# Design review: a minibinder against a DUF6318 domain-containing protein

Target sequence: MSGDYYVQSDGSLRRPGGVGEFPVPDPLVGEYSDAGAEAMASYYFETVAYAWNVGDPRAFTDMVAAGCQACANMANDITSVYANGGWAAKARASDFQAAAVGRVTDEQAHGDETYAVDVSFNERTPDVYTNGSLVPGAERVRAARVLVAWDGYFWRVVEVEDQPQEES

Starting binder, 66 residues: LDELRREIKDAFLALVEEYRKLRERYEENGDDDDDDEEEELNEEMQEIANLAYNLWRIFEELYERQ

The predicted pose of the binder on its target:
Amino acid sequence: MSGDYYVQSDGSLRRPGGVGEFPVPDPLVGEYSDAGAEAMASYYFETVAYAWNVGDPRAFTDMVAAGCQACANMANDITSVYANGGWAAKARASDFQAAAVGRVTDEQAHGDETYAVDVSFNERTPDVYTNGSLVPGAERVRAARVLVAWDGYFWRVVEVEDQPQEES
Amino acid sequence: LDELRREIKDAFLALVEEYRKLRERYEENGDDDDDDEEEELNEEMQEIANLAYNLWRIFEELYERQ
């Protein structure tokens, strides 16, 4: 039983109204600087939360990500839920701390303009409704290393690697 | 080519700055009894966010040459 959701006459849960606004980025995402890289790395997680809430992963696949496998995997998860008649709600990412680490020297680099940003933030994973069942989300502190590349106009996320919170 | 992309980028970032100014005003009005002003401010914020989103989508189409 989900206390925050409305039960319809057939016993199913209704998708919540007012699913939220498209998140507006920090204008720094268009600046070629450590601060711009940090801003885009954080912004990705806001677009993922939005994409869960509205069922449209293009919020990050078309505008934020560039060739990012973790992003594509997340997009597939979102699409699968909504394509099967489900929905998600209450995803949130907030309270970002981001620190540019430096140029990437590993084999997953996407050209000369690839940099790493370490991001930590408060996340509420979405409530997910599928097949008549609601799986509630959870609050957590999340840490990730985000690889970003400058495309001449904006930073783009090219990969995301989750970091264990107890590992330094 | 590059000039058009830069002009669209500049317009997008200008809308983003306007959005942020409105958001600050919206947050300052949280204790205000004037619900009509808060509703108008929220509508203006949504309109600007939609315009910014649309400009960003146009930029992406030009960048990808679709």

The target was a DUF6318 domain-containing protein from Actinomycetaceae, possibly a single domain of it. The starting binder met it with two helices. The first lay along the target loop from Glu21 to Pro27 and reached target Tyr153 and Phe154. The second touched both regions, as well as target Arg58, Met63 and Arg156.

All structures here were modeled, so every effect on binding is a prediction and not a measurement. Each candidate was compared with the reference, the best design up to that point.

## 1. R6E and A49F

Carrying R6E and A49F, the binder was predicted to bind worse than the reference. Arg6 had rested against target Tyr153, and Ala49 had grazed target Val24. The candidate could not be placed reliably, so its contacts were unknown. Either the charge reversal or the added bulk may have been responsible.

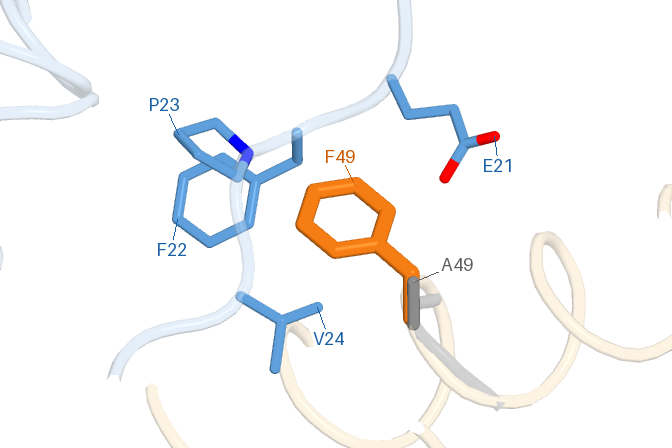
A49F, overlaid on the earlier design's pose near target Glu21 to Val24, with the old side chain gray, the new one orange and target residues blue. These views use one predicted model apiece and draw its polar contacts as dashes; the description keeps to bonds found in a majority of the models.

## 2. D2Q and R6P

According to the model, D2Q and R6P likely had no effect on binding. Gln2 lost the hydrogen bond Asp2 had made to target Tyr153, while Pro6 still touched that ring. Proline usually strains a helix, but may have been tolerated this near its start. Neither replacement was kept.

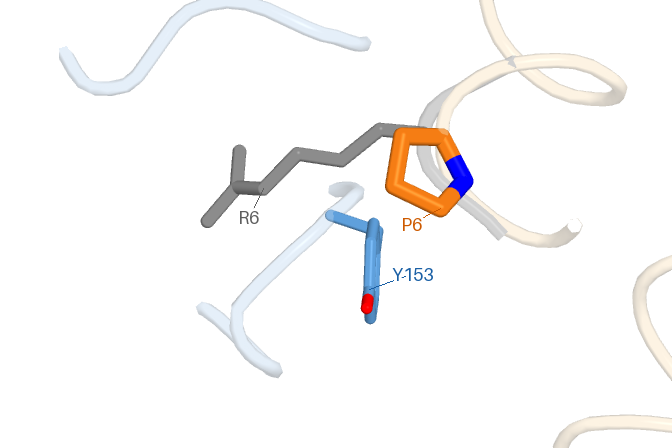
R6P beside target Tyr153.

## 3. L13M

With L13M, predicted affinity held steady. Methionine lay against target Pro27 as leucine had, suggesting that either nonpolar chain could cover the proline ring. Binder Tyr53 lost contact with target Met63, and the reference was unchanged.

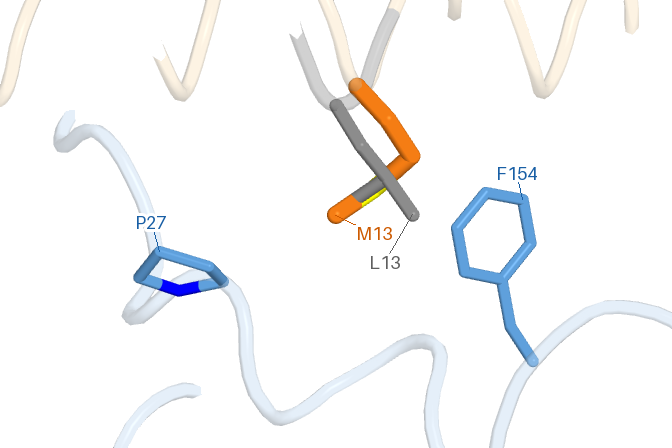
L13M near target Pro27 and Phe154.

## 4. E17K and F59K

The candidate with E17K and F59K was expected to bind worse than the reference, and its position on the target was uncertain. Glu17 had touched target Pro27, while Phe59 had sat against target Tyr153 and Phe154. Putting a charge in that aromatic cluster was a plausible cause, although neither replacement was tested alone.

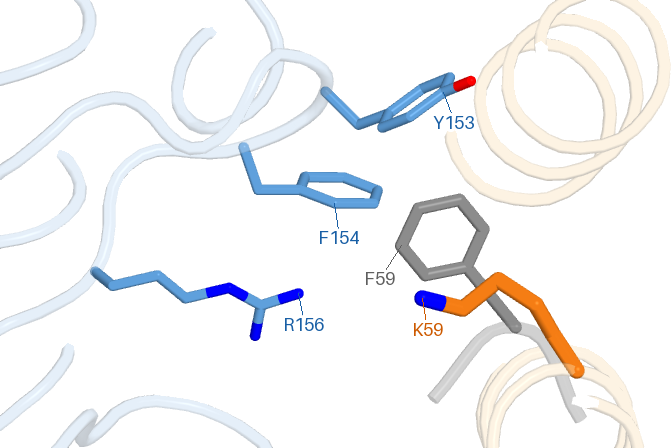
F59K, overlaid on the earlier design's pose near target Tyr153, Phe154 and Arg156.

## 5. E60N

The model indicated that E60N likely enhanced binding. Glu60 had touched target Met63 and formed a salt bridge with target Arg156. Asn60 hydrogen-bonded to Arg156 instead, and also to the backbone of target Asp62. An amide can both donate and accept hydrogen bonds, and it brings no negative charge toward Asp62, which may explain the gain.

Binder Trp56 also traded target Pro25 and Tyr43 for Asp62 and Phe154. This candidate became the reference.

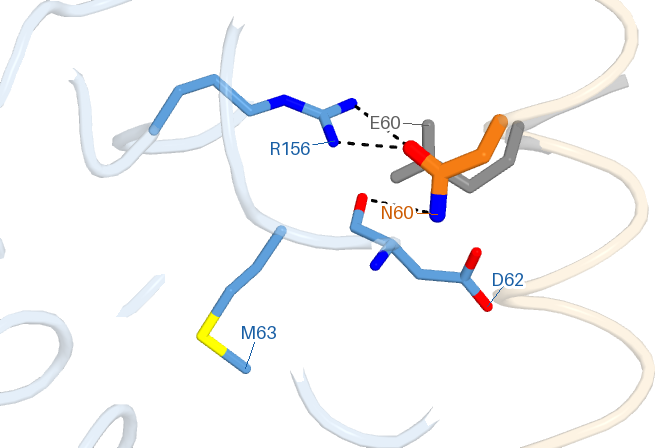
E60N with target Asp62, Met63 and Arg156.

## 6. E17K and Y53R

When E17K and Y53R were introduced, computed affinity rose. Lys17 touched target Pro27 just as glutamate had. Arg53 preserved the tyrosine's contact with target Phe22, and added contact with target Ala59, a hydrogen bond to target Tyr50 and a salt bridge with target Asp56.

Arginine's long stem and charged tip seemed suited to this mixed patch, though the credit could not be divided between the replacements. Both were carried forward.

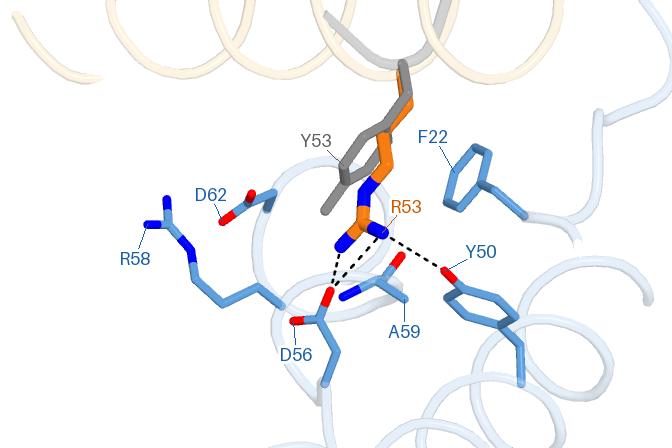
Y53R among target Phe22, Tyr50, Asp56 and Ala59.

## 7. R6A and R53I

Bearing R6A and R53I, the binder was predicted to bind less well than the reference. Position 6 only brushed target Tyr153, before and after. Ile53 touched target Phe22 and Met63 but could not make arginine's bonds to target Tyr50 and Asp56. Losing those polar links was the likelier explanation.

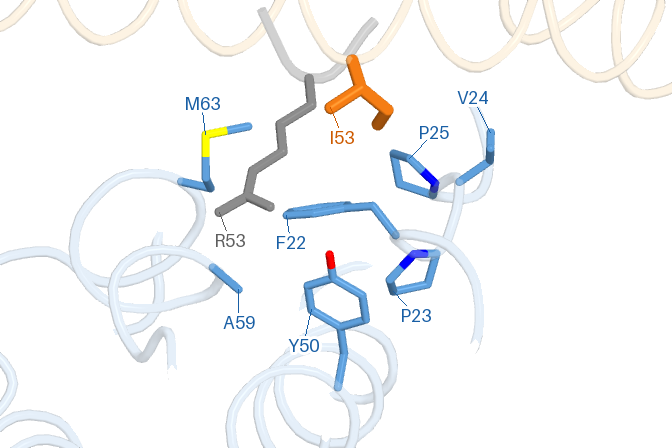
R53I near target Phe22, Tyr50, Ala59 and Met63.

## 8. L13I and W56F

In the model, L13I and W56F likely strengthened binding. Ile13 retained the contact with target Pro27. Phe56 stayed against target Met63 and Phe154, but exchanged tryptophan's contacts with target Pro25, Met40 and Tyr43 for Asp62 and Arg156.

Binder Tyr63 gained a hydrogen bond to the backbone of target Asp151 and contact with target Tyr153, while Arg53 lost its bond to target Tyr50. The smaller ring may have let the second helix settle differently, but its effect was not isolated. Both replacements entered the reference.

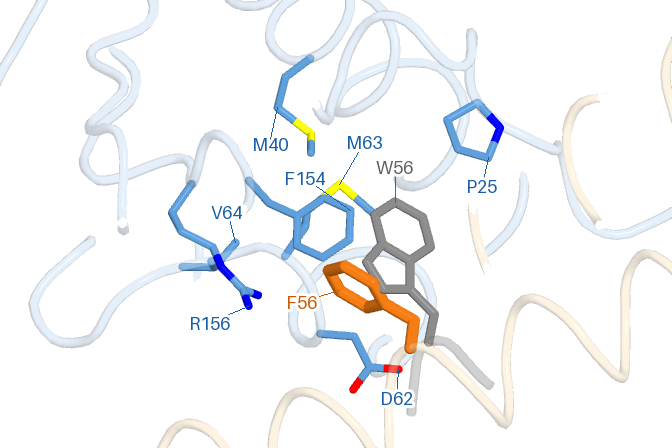
W56F among target Pro25, Met40, Asp62, Met63, Phe154 and Arg156.

## 9. R5L

R5L raised the predicted affinity and was carried forward. Both arginine and leucine lay against target Tyr153, and the only new contact was between binder Arg57 and target Arg58. The contacts therefore did little to explain the gain. Leucine may simply have offered the tyrosine ring a better nonpolar surface.

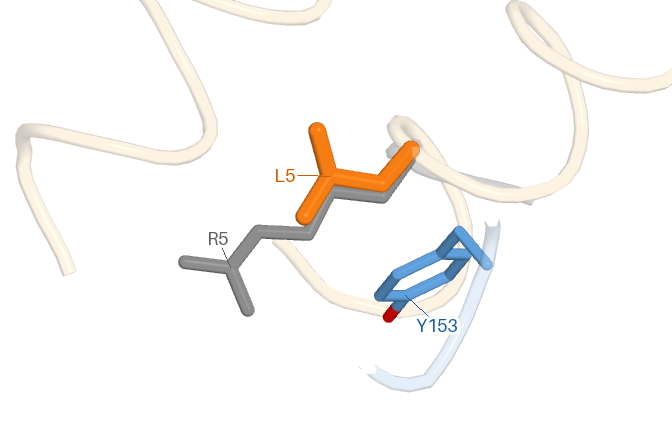
R5L beside target Tyr153.

## 10. V16I and Q46G

Carrying V16I and Q46G, the binder was expected to bind like the reference. Ile16 covered target Val24, Pro25 and Pro27, as valine had. Gly46 gave up glutamine's hydrogen bond to target Glu21, suggesting that this bond was dispensable, although binder Tyr19 gained contact with Glu21 and might have compensated. Neither replacement was retained.

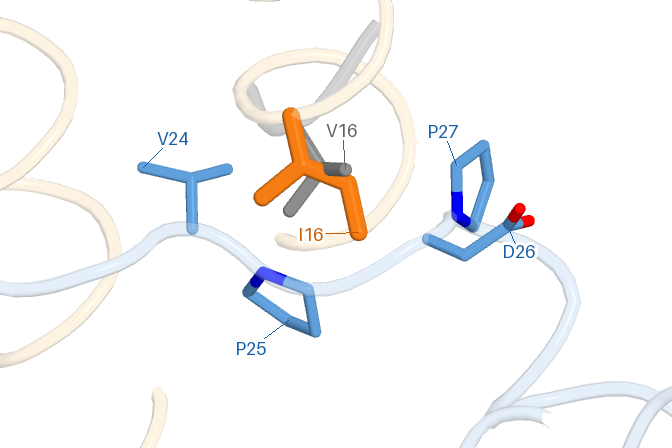
V16I against target Val24 to Pro27.

## 11. F59G and Y63K

By the model's account, F59G and Y63K likely diminished binding. Gly59 lost the phenylalanine's contacts with target Tyr153 and Phe154. Lys63 still bonded to the backbone of target Asp151 but no longer touched Tyr153. Removing both rings probably left this aromatic patch poorly covered, and glycine may also have loosened the helix.

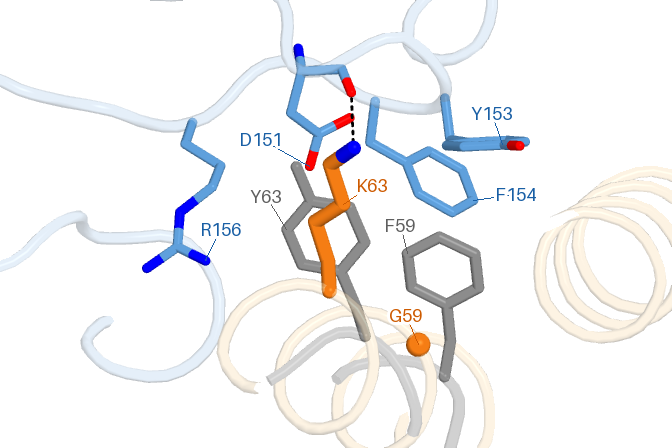
F59G and Y63K near target Asp151, Tyr153, Phe154 and Arg156.

## 12. D2E and R57E

After D2E and R57E, computed affinity stayed level. Glu2 lost the hydrogen bond to target Tyr153. Arg57 had paired with target Asp62 while sitting near the like charge of target Arg58. Glu57 reversed this, pairing with Arg58 and approaching Asp62. Either charge thus seemed to meet both attraction and repulsion, and the reference stood.

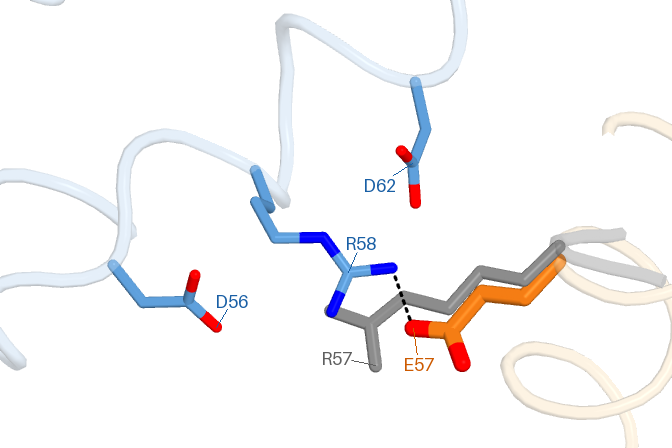
R57E near target Asp56, Arg58 and Asp62.

## 13. R57I and Y63D

With R57I and Y63D, the binder was predicted to bind more weakly than the reference. Ile57 scarcely reached target Arg58 and Asp62, losing the salt bridge. Asp63 gave up the tyrosine's contact with target Tyr153 and its backbone bond to target Asp151, and placed a negative charge near that aspartate. Repulsion and the missing ring were plausible causes.

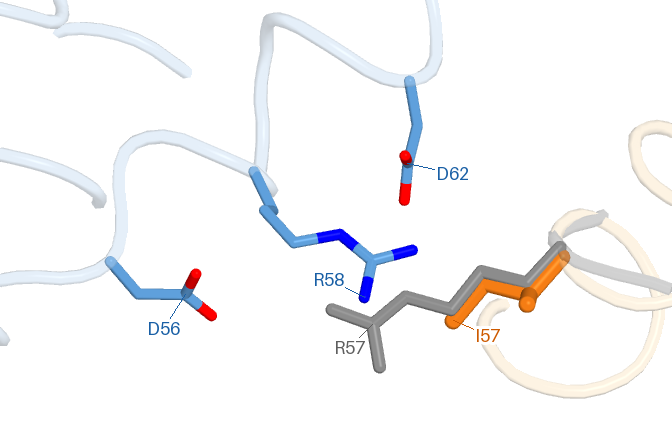
R57I near target Asp56, Arg58 and Asp62.

## 14. Y63F

Modeling suggested that Y63F likely left binding unchanged. Phe63 still lay against target Asp151 and Tyr153, but lacked the hydrogen bond to the Asp151 backbone. The ring therefore appeared to matter more than the hydroxyl. Tyr63 remained in the reference.

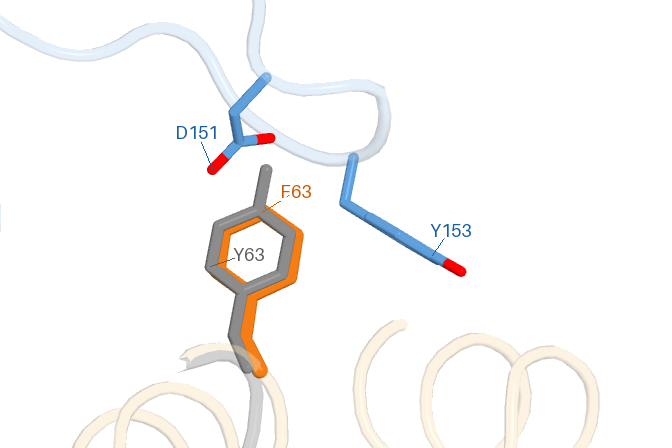
Y63F beside target Asp151 and Tyr153.

## 15. R57S and Y63F

When R57S accompanied Y63F, predicted affinity held steady, and neither was adopted. Phe63 behaved as before, while Ser57 made little contact with target Arg58 or Asp62. The salt bridge from Arg57 thus seemed expendable, which pointed toward Y63D in candidate 13, without excluding a cost specific to isoleucine.

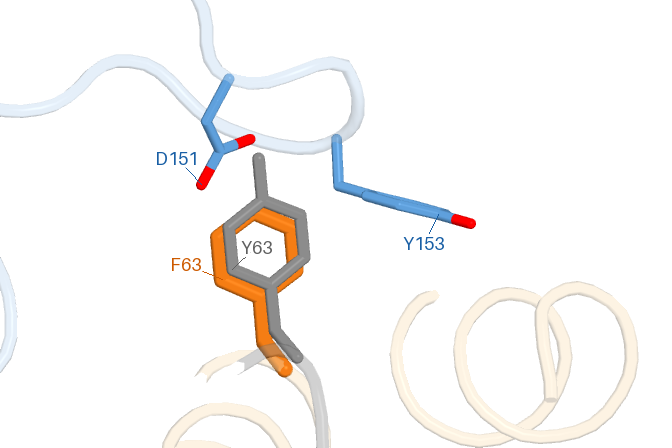
Y63F, in the candidate also carrying R57S, beside target Asp151 and Tyr153.

## 16. V16I

Carrying V16I alone, the binder was expected to match the reference in binding. Isoleucine touched the same target residues as valine: Val24, Pro25 and Pro27. This nonpolar patch apparently had room for another carbon without rewarding it, and Val16 stayed.

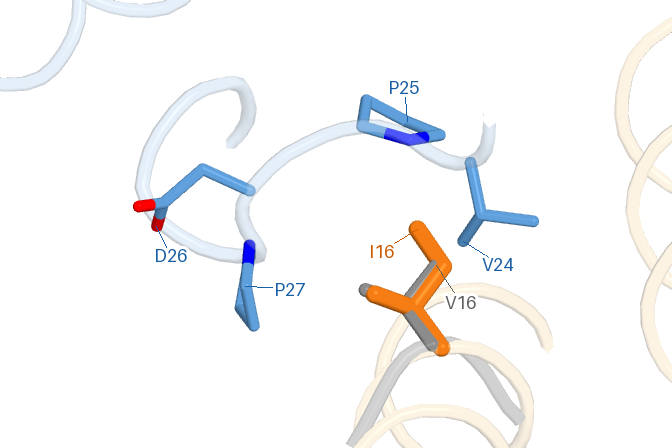
V16I alone against target Val24 to Pro27.

## 17. V16E and R53H

According to the model, V16E and R53H likely weakened binding by a large margin. Glu16 still touched target Val24, Pro25 and Pro27, but pressed a charge against that nonpolar surface, probably at the cost of shedding water. His53 kept target Phe22 but lost Ala59 and the salt bridge with Asp56. Binder Gln46 also lost its bond to target Glu21. Either replacement, or both, could have driven the drop.

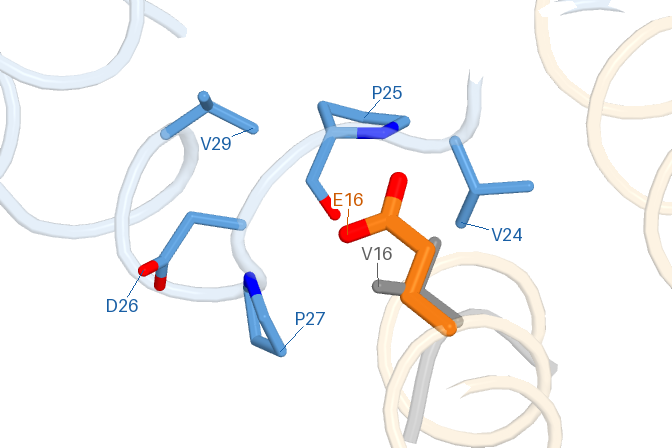
V16E near target Val24, Pro25, Asp26, Pro27 and Val29.

## 18. F12W and Y19V

With F12W and Y19V, computed affinity was about the same. Trp12 preserved the contacts with target Pro25 and Phe154 and reached target Val29, while Val19 touched target Val24 as tyrosine had. Binder Ile13 lost target Pro27, and Gln46 its bond to target Glu21, so gains and losses may have balanced. Neither replacement was kept.

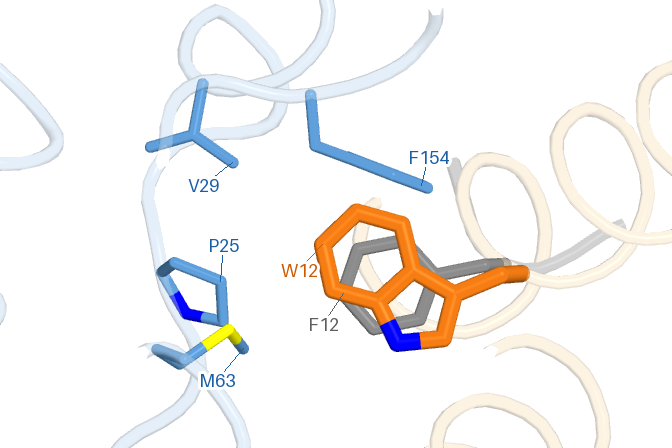
F12W among target Pro25, Val29, Met63 and Phe154.

## 19. R20F

Bearing R20F, the binder was predicted to bind like the reference. Phe20 stayed against target Asp26 and Pro27 and extended to Val24 and Pro25, but lost arginine's salt bridge with Asp26. Broader nonpolar contact apparently offset the missing charge pair, and Arg20 was retained.

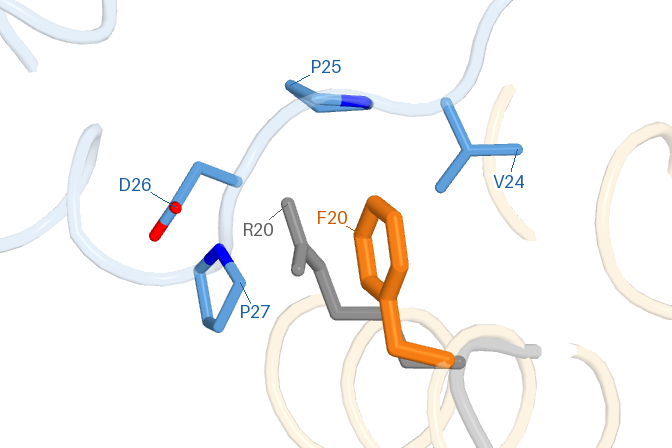
R20F along target Val24 to Pro27.

## The resulting design

Candidate 9 was the best overall, carrying R5L, L13I, E17K, Y53R, W56F and E60N. It was predicted to bind far better than the starting design, with a confidently modeled interface.

Final sequence: LDELLREIKDAFIALVKEYRKLRERYEENGDDDDDDEEEELNEEMQEIANLARNLFRIFNELYERQ

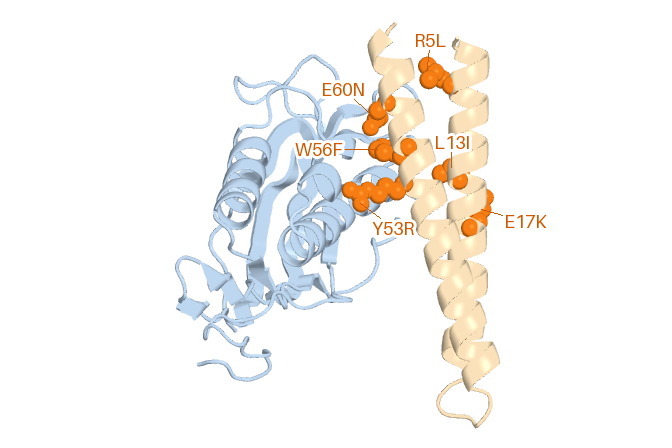
The whole final complex, with the target pale blue, the binder pale orange and the side chains that differ from the start shown as orange spheres.

## What this target wants from a binder

Around target Tyr153 and Phe154, the predictions favored nonpolar cover: leucine at binder position 5, phenylalanine at 59, and tyrosine or phenylalanine at 63. Binder Lys9 bonded to the backbone of target Gly30 and Tyr153, but was never varied. Along target Val24 to Pro27, they favored an aromatic ring at binder position 12, an aliphatic chain at 13, and valine or isoleucine at 16.

On the second helix, the predictions favored Asn60 linking target Asp62 and Arg156, Arg53 spanning target Phe22 and Asp56, and Phe56 against target Met63 and Phe154. Of these, only Asn60 was tested alone. Binder positions 2, 19, 20, 46 and 57 accepted other side chains with little predicted change.

The predictions argued against a charge at binder position 16, losing the rings at 59 or 63, isoleucine or histidine in place of Arg53, and the combination of R6E with A49F. Each warning came from paired replacements, so the blame on any single residue remained an inference.